# Minibinder variants against a Limosilactobacillus HNH endonuclease domain protein

The target is an HNH endonuclease domain protein from Limosilactobacillus.

Target sequence: MAKVHQCGEIRCHRIIPFDQRYCDVHAKLHAHDAYHNVSHKQRLKSYKTYNREHRDQVANSFYHSQEWQRVRTYVVNRDMYASGVSGITLTDHDLIVDHVVPRRLCKDPLDTDNLWCLSRREHLAKTKMEKHIADKPNGDNVLKHLNRQKWAVYIDRQLAREKHRGSR

Starting binder: MDEEFKKLTIEYARAGDNAALMALFTSMDYSFSEEDIEEIAEELEEMGLPGAAELVREYWRRAMSLLAEIYLDRFF

In silico complex, binder last:
């Protein structure tokens, strides 16, 4: 099961599956500098077709439900638009409501105690670490064990390391 | 659940062998779940050994915390 978020490109407003950093158009741009002979409009058309098929399979079953929208609104207001990691107020564009224990591993994907606000960068960092842990022995058990406090420490460390490496 | 894993968990918990429990739960030799751990702990409680049951739960949590640190050490 996959979550949705906005494309990682500055000023792009497309909602895409969580496991993609960029929409189809901007993913190609970042993967190849030589996105030759394809206009911006043509890239948008390609993105729309590809992502609609993928999104129809995954996003409509959960992230477009009325229940999810109500719960998301509740969590955003509960957390006052602030990142659970940094405490900084997030713009609506930058704010992701995410599961502390990944959705695939939790019993109730609407349990608000398992939901918190993250920036897009914090969310990406958490997702990368989740994938890394999931590939290890007992990885899913470790993921079920990690709480907000532990994740905040790990996310903060990862973002600090990216800053020192000249993160993008 | 692996029967050897269950047998060793009960044996170490009854003996109060914290180090053996930690080594067992961080071992790569067995596949087990949180539900398996709770099943063992409940069995120890039914045997009249609530202290051993809590040792199992406590060292499970400690082992998962340690694994998180180990797995993310190379990530950072």
């Amino acid at each position: 099961m996959a979550k949705v978020h906005q494309c990682g490109e500055i000023r792009c407003h497309r909602i895409i599956p969580f496991d993609q950093r960029y929409c189809d158009v901007h993913a190609k741009l970042h993967a190849h500098d030589a996105y030759h002979n394809v206009s911006h409009k043509q890239r948008l058309k390609s993105y729309k077709t590809y992502n609609r098929e993928h999104r129809d399979q995954v996003a409509n079953s959960f992230y477009h439900s009325q229940e999810w929208q109500r719960v998301r609104t509740y969590v955003v207001n509960r957390d006052m638009y602030a990142s659970g990691v940094s405490g900084i107020t997030l713009t609506d564009h930058d704010l992701i409501v995410d599961h502390v224990v990944p959705r695939r591993l939790c019993k109730d994907p609407l349990d608000t105690d398992n939901l918190w606000c993250l920036s897009r960068r914090e969310h990406l960092a958490k997702t990368k670490m989740e994938k890394h842990i999931a590939d290890k022995p007992n990885g899913d058990n470790v993921l079920k064990h990690l709480n907000r406090q532990k994740w905040a420490v790990y996310i903060d460390r990862q973002l600090a390391r990216e800053k020192h490496r000249g993160s993008r | 659940m692996d029967e050897e894993f269950k047998k060793l968990t009960i044996e170490y918990a009854r003996a109060g062998d914290n180090a053996a429990l930690m080594a067992l739960f961080t071992s790569m030799d067995y596949s087990f779940s949180e539900e398996d751990i709770e099943e063992i702990a409940e069995e120890l409680e039914e045997m009249g050994l609530p202290g051993a049951a809590e040792l199992v739960r406590e060292y499970w949590r400690r082992a998962m915390s340690l694994l998180a640190e180990i797995y993310l050490d190379r990530f950072f």

However plausible, all structures and binding effects described here are computed, not measured.

## Helix 4 along the target helices

The first variant carries A68K, replacing a helix 4 alanine that only grazes target V142, L146 and Y154. Predicted affinity drops sharply against the starting design, which remains the running best. No reliable bound structure emerges, possibly because a long, charged side chain cannot fit this close, hydrophobic spot.

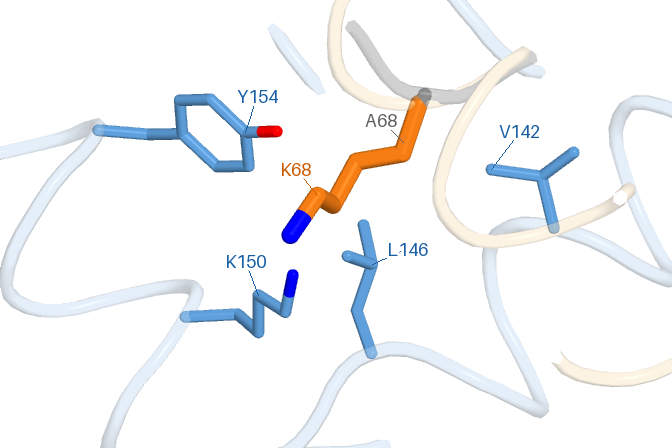
A68K overlaid on the earlier pose, with the old side chain in gray, the new one in orange, and target V142, L146, K150 and Y154 in blue. Each close-up shows one of several predicted models, with close polar atoms joined by dashes; the text counts only contacts that most of the models share.

R61K changes a helix 4 arginine that rests against target H145. In its presence, modelled binding appears unaffected. Lysine keeps the contact and adds a hydrogen bond from its backbone to that histidine, so the guanidinium group seems dispensable.

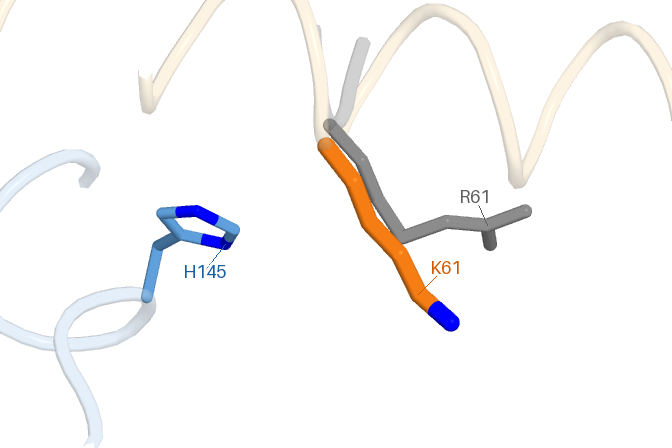
R61K beside target H145.

F75Y adds a hydroxyl to a ring that lies against target K128, M129, H132 and Q158 at the end of helix 4. As far as predicted binding goes, it is neutral. Tyrosine keeps all these partners except K128, and its hydroxyl finds no hydrogen bond with the target.

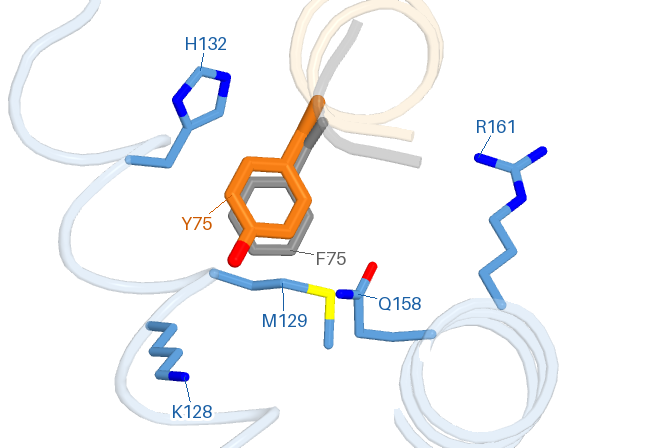
F75Y with target K128, M129, H132, Q158 and R161.

R61L puts an uncharged side chain in place of the arginine touching target H145. With it, the binder is expected to grip about as well as before. Leucine also leans on the histidine, suggesting that this contact needs no positive charge.

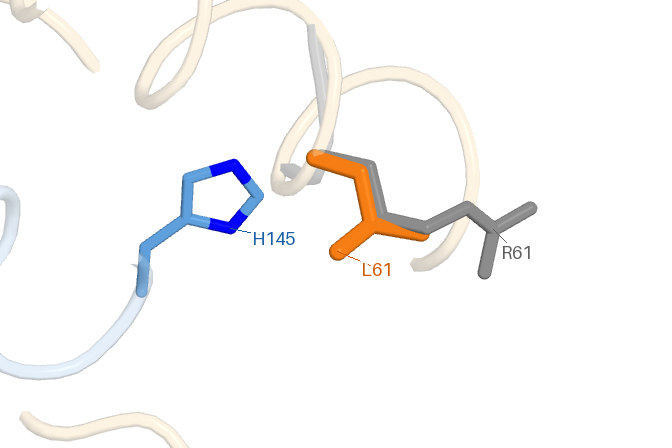
R61L beside target H145, with the old binder overlaid on the new pose.

M64G+A68M removes a helix 4 side chain that covers target N141, V142 and H145, and enlarges the alanine near target L146. Predicted affinity falls steeply, and no dependable pose is found. Lost packing, a helix loosened by glycine and crowding at position 68 could each contribute, but their effects cannot be separated.

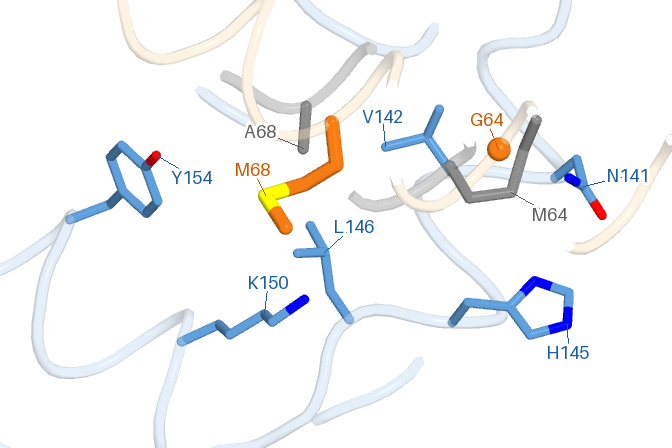
M64G+A68M with target N141, V142, H145, L146, K150 and Y154.

L72W enlarges a helix 4 leucine nestled among target M129, I133 and Y154. In its presence, computed binding appears unchanged. The pose shifts, and tryptophan lies against target Y154 and R157, perhaps making up for the packing it gives up.

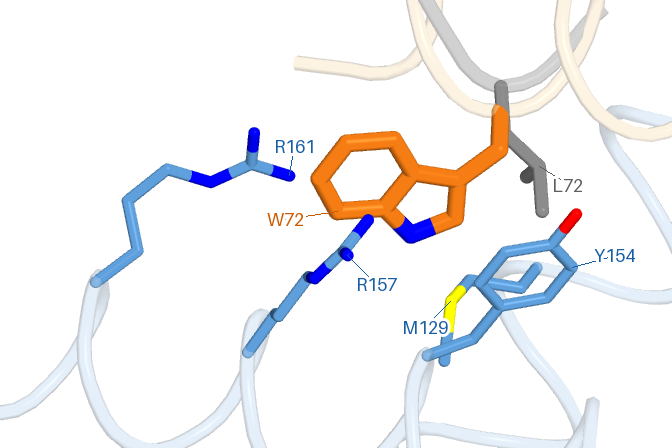
L72W with target M129, Y154, R157 and R161, with the old binder overlaid on the new pose.

## Helix 2 and the end of helix 4

F25H replaces a helix 2 phenylalanine that just brushes target N138. For predicted binding, the mutation is neutral. Histidine makes no lasting contact with the target, but there is probably little direct interaction here to lose.

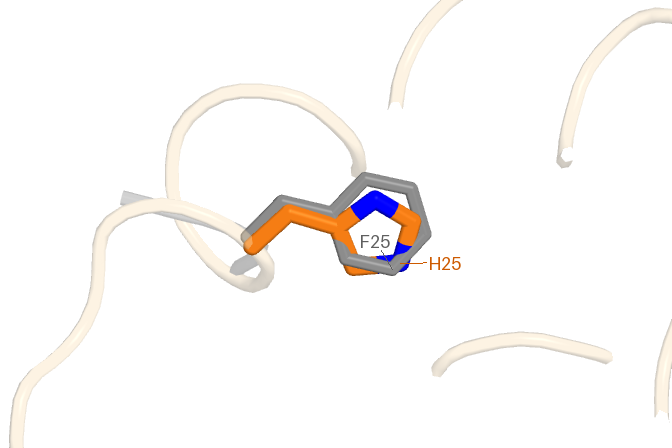
F25H, with the old binder overlaid on the new pose.

F75L removes the ring that meets target K128, M129, H132 and Q158. The binder's modelled grip stays about the same. Leucine still reaches target M129 and H132, so a smaller hydrophobic group seems sufficient.

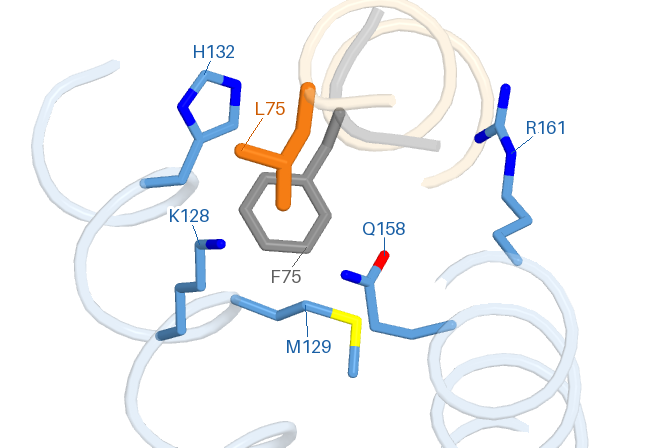
F75L with target K128, M129, H132, Q158 and R161.

## Around target N141 and H145

S65N lengthens a helix 4 serine that hydrogen-bonds to target H145. Predicted affinity goes up, and this variant replaces the starting design as the running best. Asparagine keeps the bond and also presses against the histidine. Binder A68 settles onto target L146 and Y154, and binder E69 forms a salt bridge with target R157, though binder F76 loses some contacts. A closer fit along the middle of the helix may explain the gain.

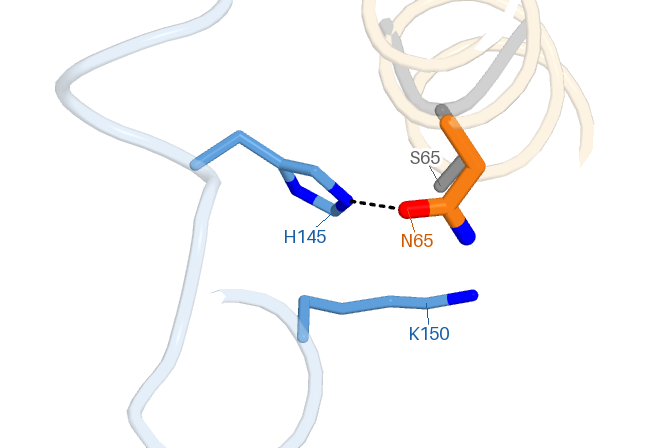
S65N with target H145 and K150.

F32I alters a loop residue that touches target N138 and hydrogen-bonds through its backbone to target N141. In its presence, predicted binding appears greatly enhanced, making S65N+F32I the running best. Isoleucine keeps only the backbone bond. Binder E34 now engages target H145, while binder N65 switches to that histidine's backbone. The benefit may come from this rearrangement, since isoleucine adds no contact of its own.

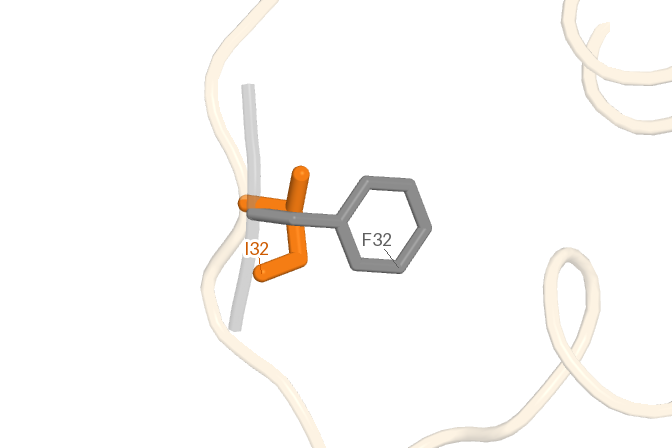
F32I, with the old binder overlaid on the new pose.

## Around target Y154 and R157

A68W puts a bulky ring where alanine now sits against target L146. For predicted binding, it is strongly detrimental. Tryptophan reaches target V142, L146, K150 and Y154, but binder N65 loses its bond to target H145, and binder E69 its links to target Y154 and R157. As in the other variants at position 68, extra bulk probably keeps the helix from seating properly.

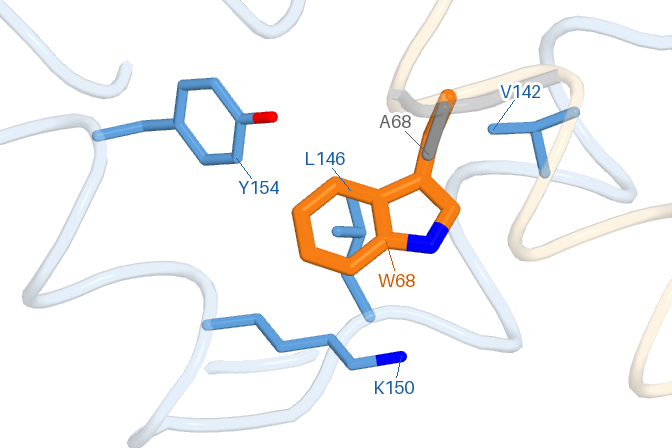
A68W with target V142, L146, K150 and Y154, with the old binder overlaid on the new pose.

M28I+L72R changes a loop methionine touching target P137 and the leucine among target M129, I133 and Y154. With both mutations, the binder is predicted to grip far worse. Isoleucine retains the proline contact, whereas arginine leaves target M129 and I133 and comes close to target R157 and R161. Charge repulsion and lost hydrophobic packing are plausible causes, though neither mutation is tested alone.

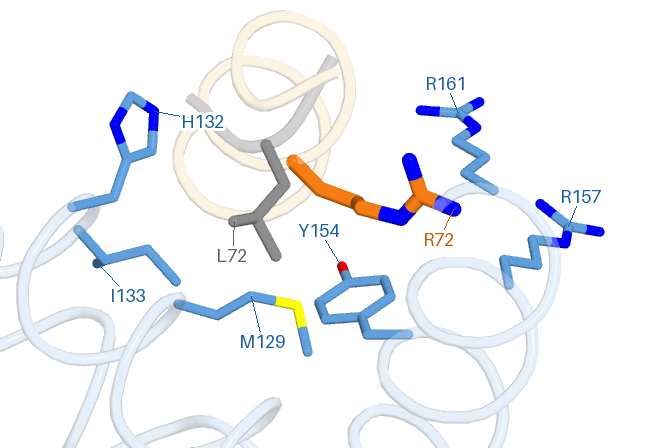
L72R with target M129, H132, I133, Y154, R157 and R161.

E69K reverses the charge of a helix 4 glutamate that hydrogen-bonds to target Y154 and pairs with target R157. Predicted affinity goes down sharply. Lysine loses both interactions and only skims the tyrosine, and its positive charge is probably unwelcome beside the arginine.

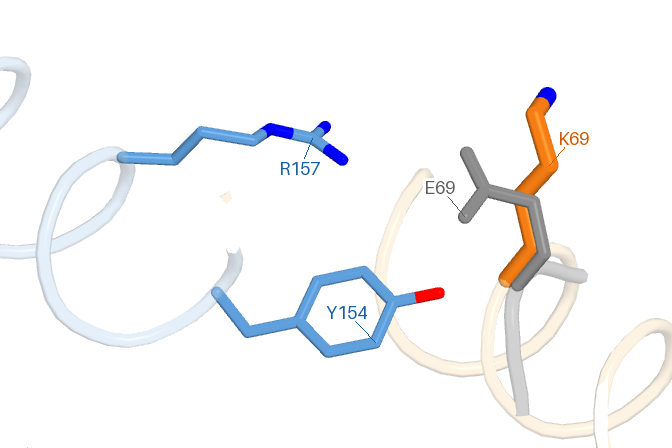
E69K with target Y154 and R157.

## The edges of the interface

E34D shortens a helix 3 glutamate that lies along target K144 and H145 and hydrogen-bonds to the latter. In its presence, computed binding appears unaffected. Aspartate keeps the histidine interactions, and binder E35 gains a salt bridge to target K107. Either acid seems to serve, and the running best keeps glutamate.

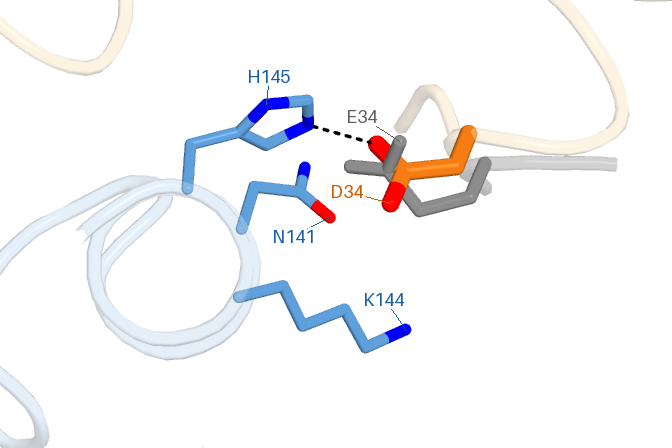
E34D with target N141, K144 and H145.

F25S trims the helix 2 ring that grazes target N138. As far as modelled binding goes, it is detrimental. Serine is just as marginal a contact, but binder E34 lets go of target H145, and binder W60 of target N141. Since histidine is tolerated in the starting design, a ring here may help hold the binder in shape.

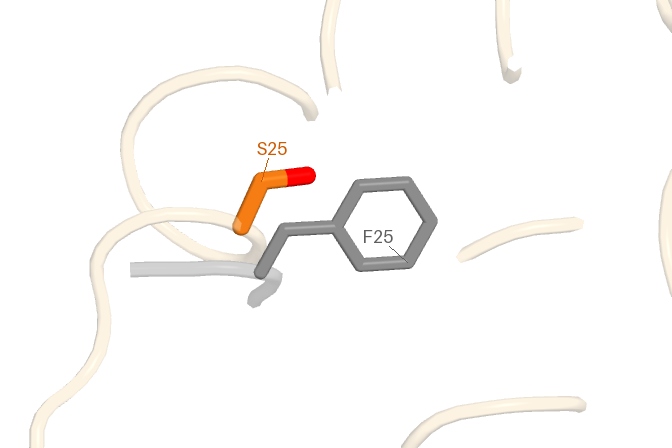
Close-up of F25S.

F75L returns, now on S65N+F32I, where the phenylalanine still meets target K128, M129, H132 and Q158. The binder is again expected to grip about the same, and the mutation is not kept. Leucine holds all those partners but K128, further suggesting that an aromatic ring is optional.

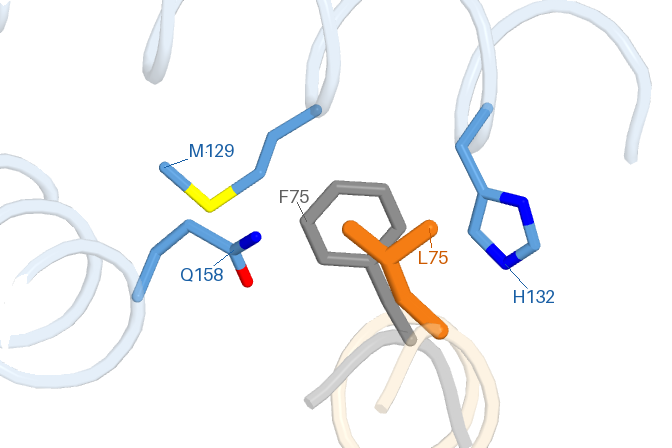
F75L with target M129, H132 and Q158, with the old binder overlaid on the new pose.

I32N+R74E changes the loop isoleucine whose backbone bonds to target N141 and a helix 4 arginine with no stable target contact. Predicted affinity rises, and the variant becomes the running best. Asparagine preserves the backbone bond, and glutamate forms a salt bridge with target K136. That pairing may help, but neither mutation can be credited alone. Binder E69 loses its links to target Y154 and R157, hinting that the E69K penalty owes more to repulsion than to lost bonds.

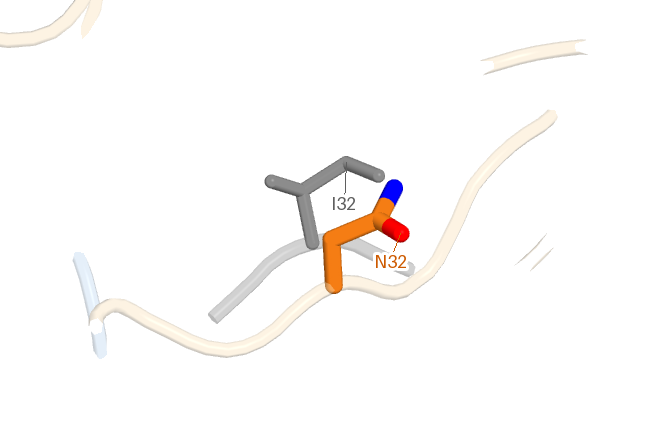
Close-up of I32N.

## The whole interface

The best design overall carries F32N+S65N+R74E relative to the start. It is predicted to bind far better, with a confidently modelled interface.

Final binder: MDEEFKKLTIEYARAGDNAALMALFTSMDYSNSEEDIEEIAEELEEMGLPGAAELVREYWRRAMNLLAEIYLDEFF

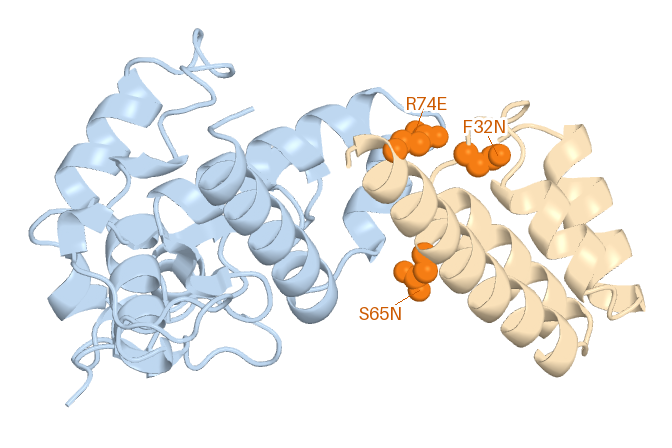
The final complex, with the target in pale blue, the binder in pale orange and side chains that differ from the start as orange spheres.

The predictions favor a largely hydrophobic helix 4 face. Binder W60, M64 and L67 cover the region of target N141 and V142, and binder Y71 hydrogen-bonds to target H132 and P137. Binder L72, F75 and the terminal F76 gather around target M129. Many of these roles rest on modelled contacts alone. Position 68 does best as alanine, while 72 accepts leucine or tryptophan, 75 accepts phenylalanine, tyrosine or leucine, and 61 needs no charge.

Around this face, the predictions favor asparagine at 65, although it has no steady contact in the final model, and an acid at 34 beside target H145. Position 32 bonds to target N141 through its backbone, with isoleucine or asparagine in the higher-ranked designs. Glutamates at 69 and 74 appear to suit the basic surface around target R157 and K136. The predictions argue against bulk at 68, positive charge at 69 and serine at 25, and, on the evidence of paired mutations only, against glycine at 64 and arginine at 72.